Student: The site features a phenylalanine on one helix of the target, a ribonuclease P protein component from Cytophagales.

The target sequence is: MPSGVSASAEEKPEQKVRSYSFPKEEHLCRKKLIDELFGRGSSFGLYPLRLVWLPTDASVAAPPQVLVSVSKRSFKRAVDRNELKRLMREAYRLNKHRLTEAAGGHSIGQLAIIYTGKEKKPFALVEKKLISGLERLLTEPYVAPATKDRKKRP

The starting minibinder, 88 residues long, is: QELSLEEKLKILLKAFSKLFDDKDVKKVEKILKENPGLIEKIFKKLDKNADKDFEESLERFVMRTQLYFEDADDDDEEGIAFLKDYVQ

The two are predicted to dock like this:
Amino acid sequence: MPSGVSASAEEKPEQKVRSYSFPKEEHLCRKKLIDELFGRGSSFGLYPLRLVWLPTDASVAAPPQVLVSVSKRSFKRAVDRNELKRLMREAYRLNKHRLTEAAGGHSIGQLAIIYTGKEKKPFALVEKKLISGLERLLTEPYVAPATKDRKKRP
Amino acid sequence: QELSLEEKLKILLKAFSKLFDDKDVKKVEKILKENPGLIEKIFKKLDKNADKDFEESLERFVMRTQLYFEDADDDDEEGIAFLKDYVQ
């Protein structure tokens, strides 16, 4: 166990404060990029989350642009939605290294993390499910939402 | 094989009900019933993504729409405006 190394890193240099901030460059907020993400992103659910993602070129070293979302159906009060969004961002910040330090798999360009639960779940459960989702992202084949089934309509 | 306007409306409302509360679904229903051309334009746009699963395209349309209702806490006019603008 590298306790000596973690003790040195845990002398609380600026890295703990700043490396876990959510800087503007990682903030997915531009309408065009959001439209592209929902238009051709791959998607899967891991209750209480749903992830929508787009890959990017492996040569691009930029971190993913990420948004979080909490539906008004589940949480009518903005205070509750913002609290959940804060928890989801925290879980992501603590675990984004699983995307950025992966030896293989996809390079992620944009990611939406959507809360689909009906009630607030504890941070530990949200974090556990987000970790599982991020790891699945790396190995899940990117499948554009393209299909040859359009001729089969109900 | 062509879906009726009424069938298209039911499909849209079922999709919206997965992410919207009942109050917002009723608002969407009222707007769609008052603007039947909007229903047709939404379906035309969803069908135009021929390389995509229709059900997934519909789900993504609803998720994207929800972002605009999410930003308007007690005021859904931005969400309604987005919905009307989607077809332009």
């Amino acid at each position: 166990m590298p306790s000596g190394v973690s003790a040195s890193a845990e002398e609380k240099p600026e890295q703990k404060v700043r490396s876990y901030s959510f800087p503007k460059e990682e903030h997915l907020c531009r309408k065009k990029l959001i439209d592209e993400l929902f238009g051709r992103g791959s998607s899967f659910g891991l209750y209480p989350l749903r992830l929508v993602w787009l890959p990017t070129d492996a040569s691009v070293a930029a971190p993913p642009q990420v948004l979080v979302s909490v539906s008004k159906r589940s949480f009518k009060r903005a205070v509750d939605r913002n609290e959940l969004k804060r928890l989801m961002r925290e879980a992501y910040r603590l675990n984004k290294h699983r995307l950025t330090e992966a030896a293989g798999g996809h390079s992620i360009g944009q990611l939406a993390i959507i809360y689909t639960g009906k009630e607030k779940k504890p941070f530990a459960l949200v974090e556990k499910k987000l970790i599982s989702g991020l790891e699945r992202l790396l190995t899940e084949p990117y499948v554009a939402p393209a299909t040859k089934d359009r001729k089969k309509r109900p | 094989q062509e879906l009726s306007l009424e069938e298209k409306l039911k499909i849209l409302l079922k999709a919206f009900s997965k992410l919207f509360d009942d109050k917002d679904v009723k608002k969407v229903e009222k707007i769609l019933k008052e603007n039947p051309g909007l229903i047709e334009k939404i379906f035309k746009k969803l069908d135009k993504n021929a390389d995509k699963d229709f059900e997934e395209s519909l789900e993504r349309f609803v998720m994207r729409t929800q972002l605009y209702f999410e930003d308007a806490d007690d005021d859904d006019e931005e969400g309604i405006a987005f919905l009307k603008d989607y077809v332009q």

How do they meet?

Tutor: All structures and effects here are computed, and none is confirmed by experiment. That phenylalanine, F38, touches R60, M63, R64 and L67 on the binder's fourth helix. The acidic loop after that helix faces the target's R81 and K85, while another binder loop meets the target's tail at A146. Each variant is compared with the template, the best design so far.

Student: Do R64->K and L67->M strengthen the binder's hold?

Tutor: No, predicted binding gets weaker. The binder's R64 forms a salt bridge with the target's D35 and, like its neighbour L67, rests on F38. The variant has no reliable pose, so neither substitution can be singled out.

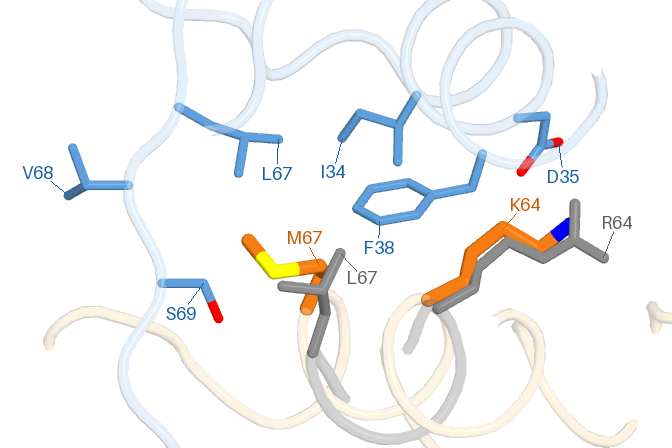
R64->K and L67->M near the target's I34, D35 and F38, with old side chains gray, new ones orange and target residues blue. Dashes in these pictures mark polar contacts in a single prediction; the text follows the consensus of the predictions, so the two can differ.

Student: Does N49->I undermine what the template does well?

Tutor: No, it is predicted to build on it. The binder's loop asparagine has no lasting contact, whereas isoleucine lies against the target's P145, a natural partner for a nonpolar side chain. Nearby, the binder gains hydrogen bonds to the backbone of the target's A146 and K148. I49 joins the template.

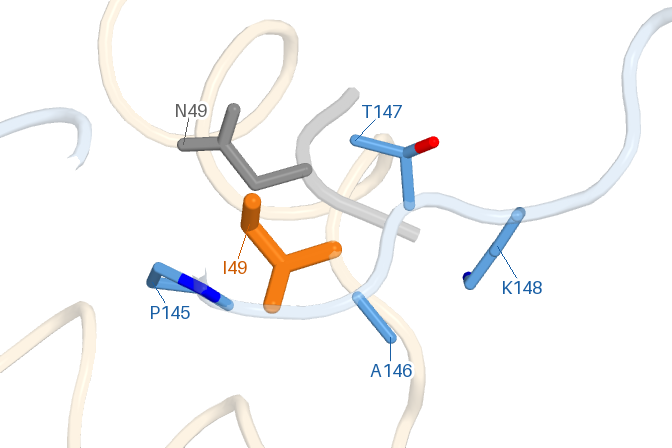
N49->I by the target's P145 and A146, with the old binder laid onto the new pose.

Student: Explain what E70->R and D71->S do to binding.

Tutor: They impair it in the prediction. Both acids in this binder loop pair with the target's K85, and the variant cannot be placed with confidence. Removing them while bringing a positive charge toward a basic patch is the likely cause.

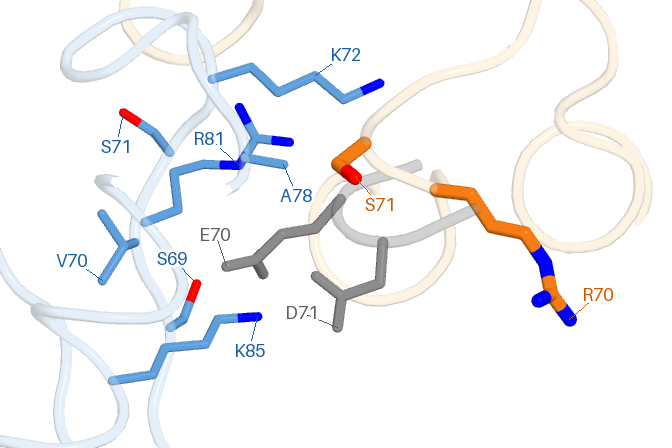
E70->R and D71->S near the target's S69, R81 and K85, with the variant laid onto the earlier pose.

Student: Do R64->Q, L67->V and E70->D weaken binding?

Tutor: No, they strengthen predicted binding, and all are kept. Q64 trades the salt bridge with the target's D35 for a hydrogen bond. V67 keeps leucine's contacts with the target's F38 and L67 and adds I34, while D70 still holds the target's S69 and K85. The binder's Y68 also settles against the target's K31 and I34. Shorter side chains may let the helix sit more snugly, though the credit cannot be divided.

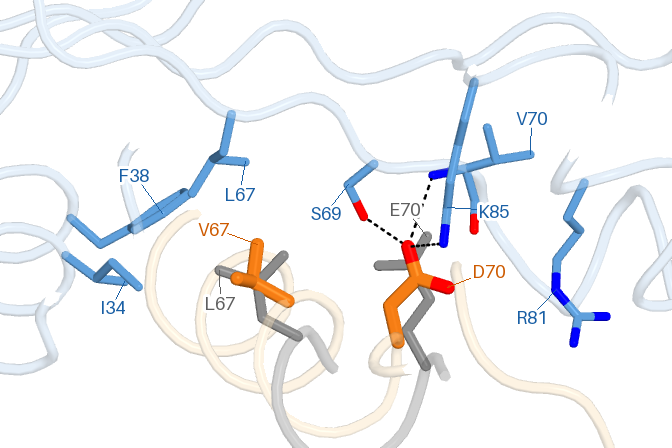
L67->V and E70->D among the target's I34, F38, L67, S69 and K85.

Student: Do D24->E, R60->Q and V67->A tighten the hold?

Tutor: No, modelled binding gets weaker. E24 keeps the salt bridge to the target's K72 and adds packing. But Q60 retains only arginine's hydrogen bond to the F38 backbone, no longer leaning on F38 or P145, and A67 hardly reaches the target's nonpolar patch. Lost packing plausibly explains the decline.

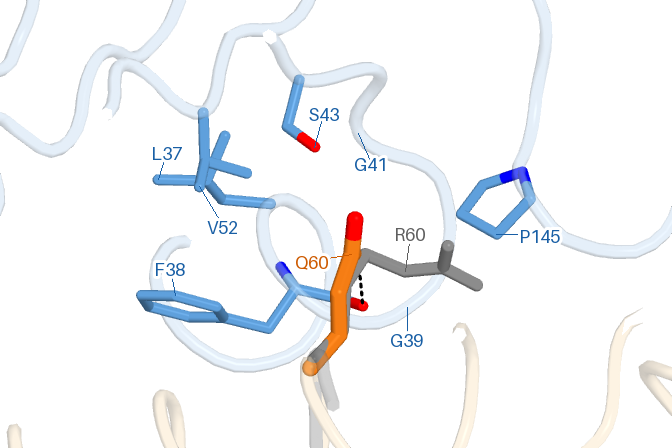
R60->Q near the target's F38, G41 and P145.

Student: Does M63->E undermine the template?

Tutor: Yes, the prediction says it does. Methionine covers the target's F38 and V52. Glutamate keeps F38, reaches I114 and forms a salt bridge with R50, but leaves V52, and the binder's R60 ends up near the like-charged R50. The new ion pair probably cannot repay the cost of putting a charge on this greasy surface.

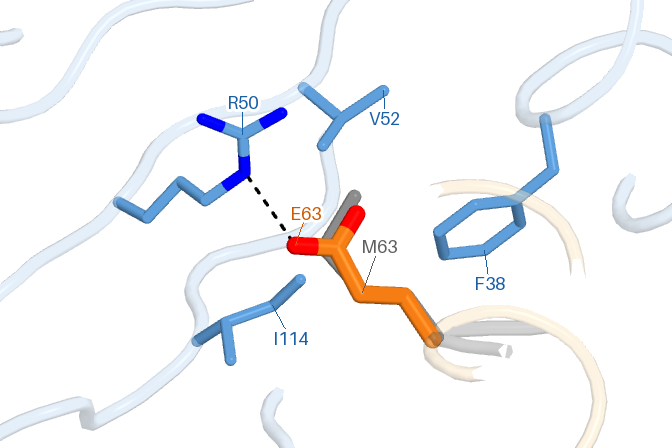
M63->E among the target's F38, R50, V52 and I114.

Student: Explain what V67->M does.

Tutor: It greatly impairs predicted binding. Methionine touches the target's I34 and L67 but loses valine's contact with F38. The binder's Y68 also loses its packing on K31 and its bond to D35, and D70 lets go of the target's S69. The longer side chain seems to fit poorly and disturb its neighbours.

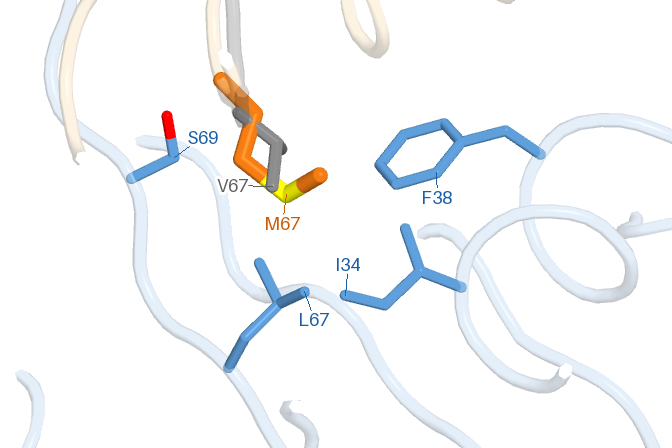
V67->M beside the target's I34, F38 and L67.

Student: Do L19->F, I49->L and Y68->F weaken binding?

Tutor: Yes, by a large predicted margin. F19, on the binder's first helix, keeps its backbone bonds to the target's S71 and R73. L49, however, slips off P145, and F68, lacking a hydroxyl, loses tyrosine's hydrogen bonds to the target's D35 and K31 backbone. Either loss could matter.

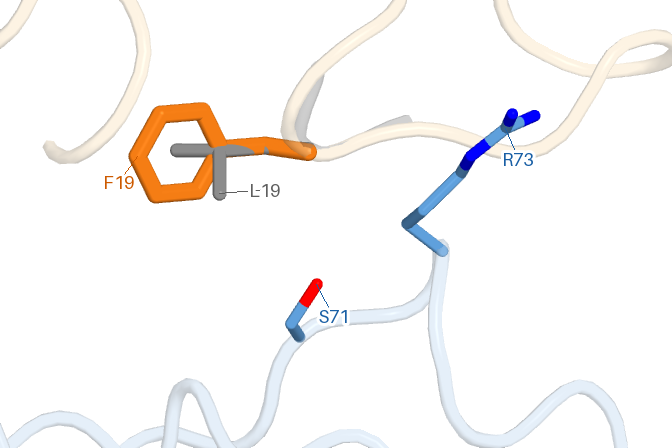
L19->F next to the target's S71 and R73.

Student: Do D24->E and K48->G strengthen the hold?

Tutor: Yes, computed binding is stronger, and both enter the template. On the binder's second helix, the longer glutamate lies along the target's K72 as well as pairing with its charge. Position 48 has no regular contact before or after, so contacts do not reveal glycine's share. D24->E also appears in an earlier losing variant, showing how a group's outcome can mislead about one member.

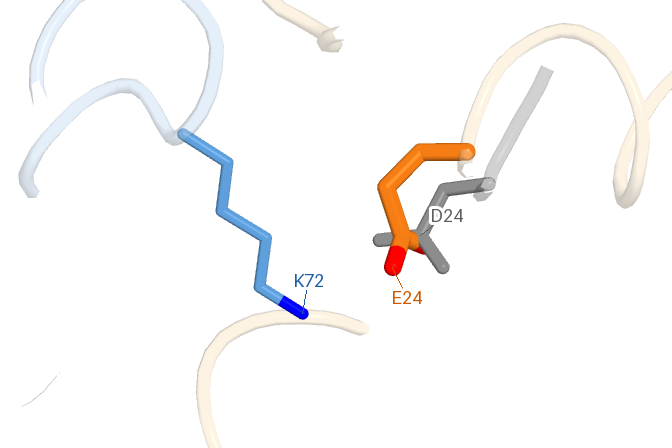
D24->E facing the target's K72.

Student: Does F20->Y undermine the template?

Tutor: Yes, it is expected to. In this binder loop, either ring only grazes the target's R73. Farther off, backbone bonds to the target's tail appear and the binder's Y68 loses its bond to D35, but the contacts give no clear explanation.

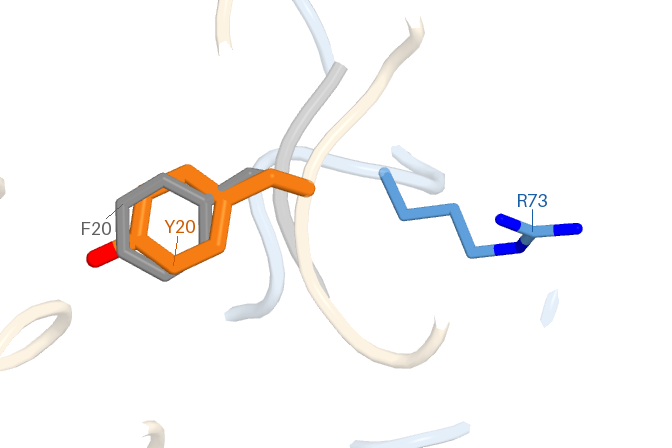
F20->Y near the target's R73.

Student: Explain what D51->N, K52->R and R60->N do.

Tutor: They enhance predicted binding and are carried forward. The binder's D51 and K52 have no stable partners in the template. N51 now rests on the target's V143 and bonds to the A144 backbone. R52, rich in hydrogen bond donors, engages the backbone of the target's R40, G41 and V143 and lies on P145. N60 gives up packing on F38 but keeps its bond to that backbone, and swaps G39 for G41. Together they appear to tie the target's tail to its body.

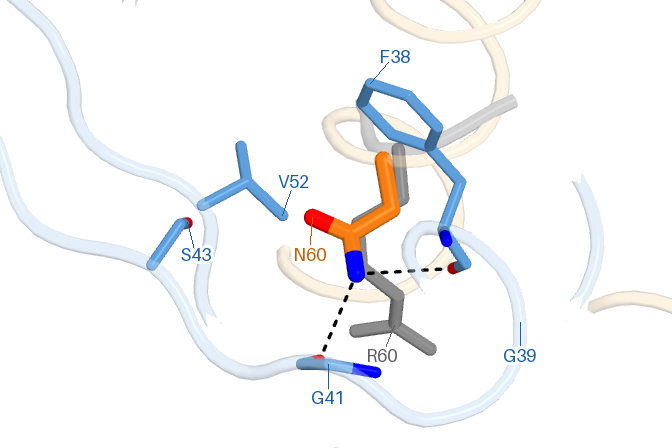
R60->N by the target's F38, G39 and G41.

Student: Do L19->M and D70->E weaken binding?

Tutor: No, predicted binding looks unaffected, and the template stays. The binder's position 19 bonds to the target's S71, K72 and R73 through its backbone, which methionine preserves. Either acid at 70 reaches the target's S69 and K85, and glutamate's extra contacts bring no evident gain.

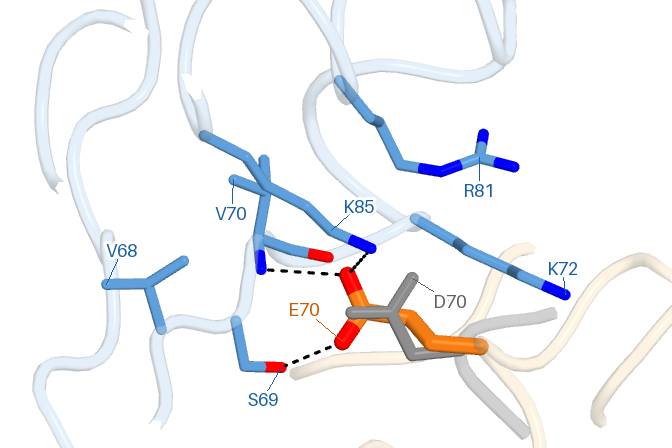
D70->E near the target's S69, V70 and K85.

Student: Do F20->K and E24->M strengthen the hold?

Tutor: No, modelled binding gets much weaker. K20 gains contacts with the target's R73 and K76, but brings positive charge to a basic loop. M24 cannot keep the salt bridge with K72. The binder's D21 pairs with that lysine instead, yet L19 loses its backbone bonds to S71 and K72.

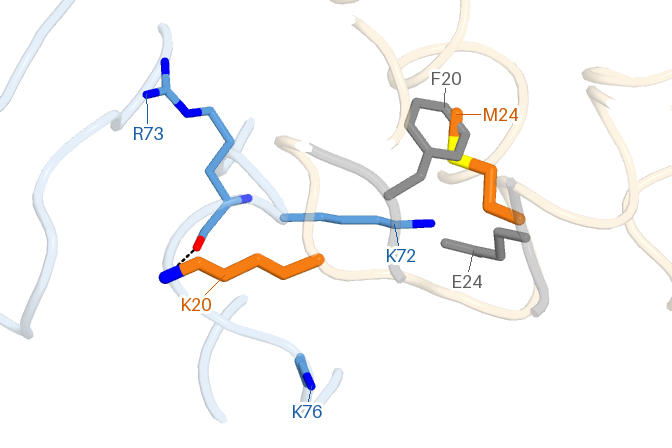
F20->K and E24->M by the target's K72, R73 and K76, with the old binder laid onto the new pose.

Student: Do F20->V and E24->A undermine the template?

Tutor: Yes, severely in the prediction. V20 only brushes the target, as phenylalanine does, and A24 loses K72 altogether, although the binder's D76 pairs with it instead. Both variants lacking an acid at 24 fare badly, suggesting that its charge matters, but both also alter position 20.

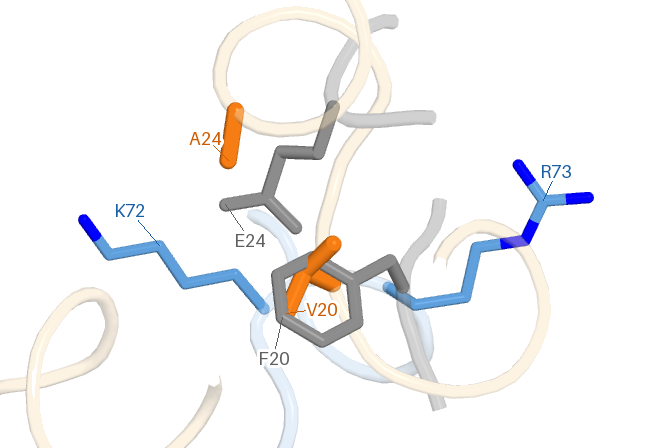
F20->V and E24->A near the target's K72 and R73.

Student: Explain what D21->S and Q66->M do.

Tutor: They enhance computed binding, and both are kept. On the binder's fourth helix, Q66 hydrogen bonds to the target's S69 and V70 backbone, whereas M66 nestles against V70, S71 and I114. The loop residue S21 gives up aspartate's contact with K76 and makes little of its own. Nonpolar packing is the likelier source of the gain, though it is not tested alone.

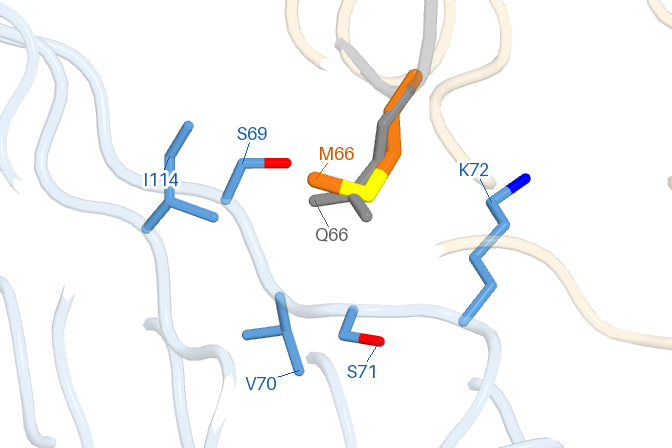
Q66->M among the target's V70, S71 and I114.

Student: Does K18->I weaken binding?

Tutor: No, predicted binding looks unaffected, so it is not adopted. Either side chain on the binder's first helix merely skims the target's S71 and R73. The neighbouring L19 loses its bond to S71 without apparent cost.

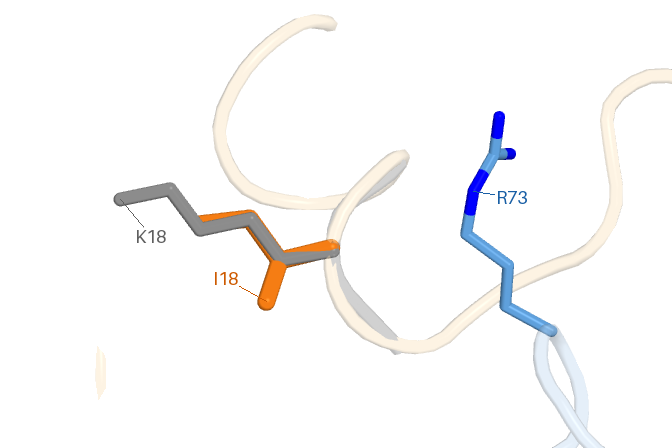
K18->I beside the target's R73.

Student: Do F20->L, K27->A and A50->E strengthen the hold?

Tutor: No, expected binding stays roughly where it is, and the template is unchanged. The binder's position 20 remains marginal, and 27 stays out of contact. E50 keeps the backbone bond to the target's A146 and adds a salt bridge with K151, perhaps offset by M66 and V67 losing packing on the target's V70 and I34, respectively.

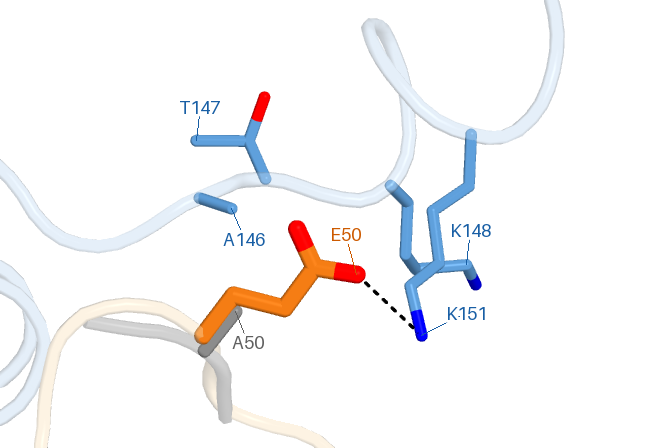
A50->E near the target's A146, K148 and K151.

Student: Which design is best overall?

Tutor: The template that takes in D21->S and Q66->M. It has a confidently modelled interface and is predicted to bind far better than the start.

Its sequence is: QELSLEEKLKILLKAFSKLFSDKEVKKVEKILKENPGLIEKIFKKLDGIANRDFEESLENFVMQTMVYFDDADDDDEEGIAFLKDYVQ

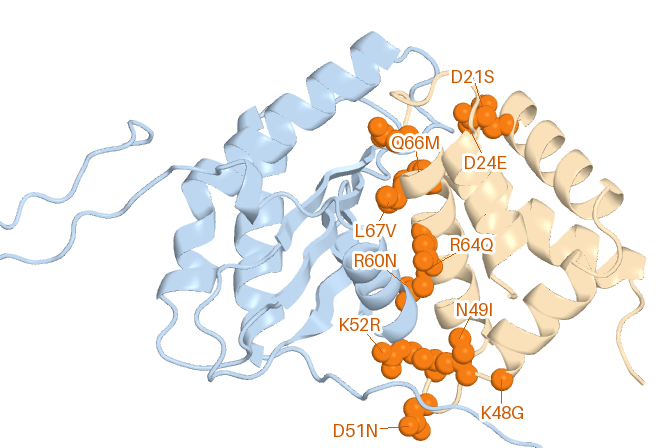
The final complex, with the target pale blue, the binder pale orange and side chains that differ from the start as orange spheres.

Student: What does this target want from a binder?

Tutor: The predictions favor a closely fitted nonpolar core on the binder's fourth helix: methionine at 63 over the target's F38 and V52, compact valine at 67 against I34 and F38, and probably methionine at 66 against I114. Around it they favor neutral hydrogen bonders, with N60 at the target's backbone and Q64 and Y68 at D35.

The target's basic patches suit acids: E24 for K72, and D70 and D71 for K85, with glutamate also tolerated at 70. The binder's backbone at 19 holds the target's K72 and R73. Along the target's tail, the favored designs combine I49, N51 and R52 with backbone pairing at 48 and 50.

The predictions argue against glutamate at 63, methionine at 67 and tyrosine at 20, each tested alone. Less certainly, since these come in groups, they argue against alanine at 67, losing the hydroxyl at 68, and stripping the acids from 24, 70 and 71.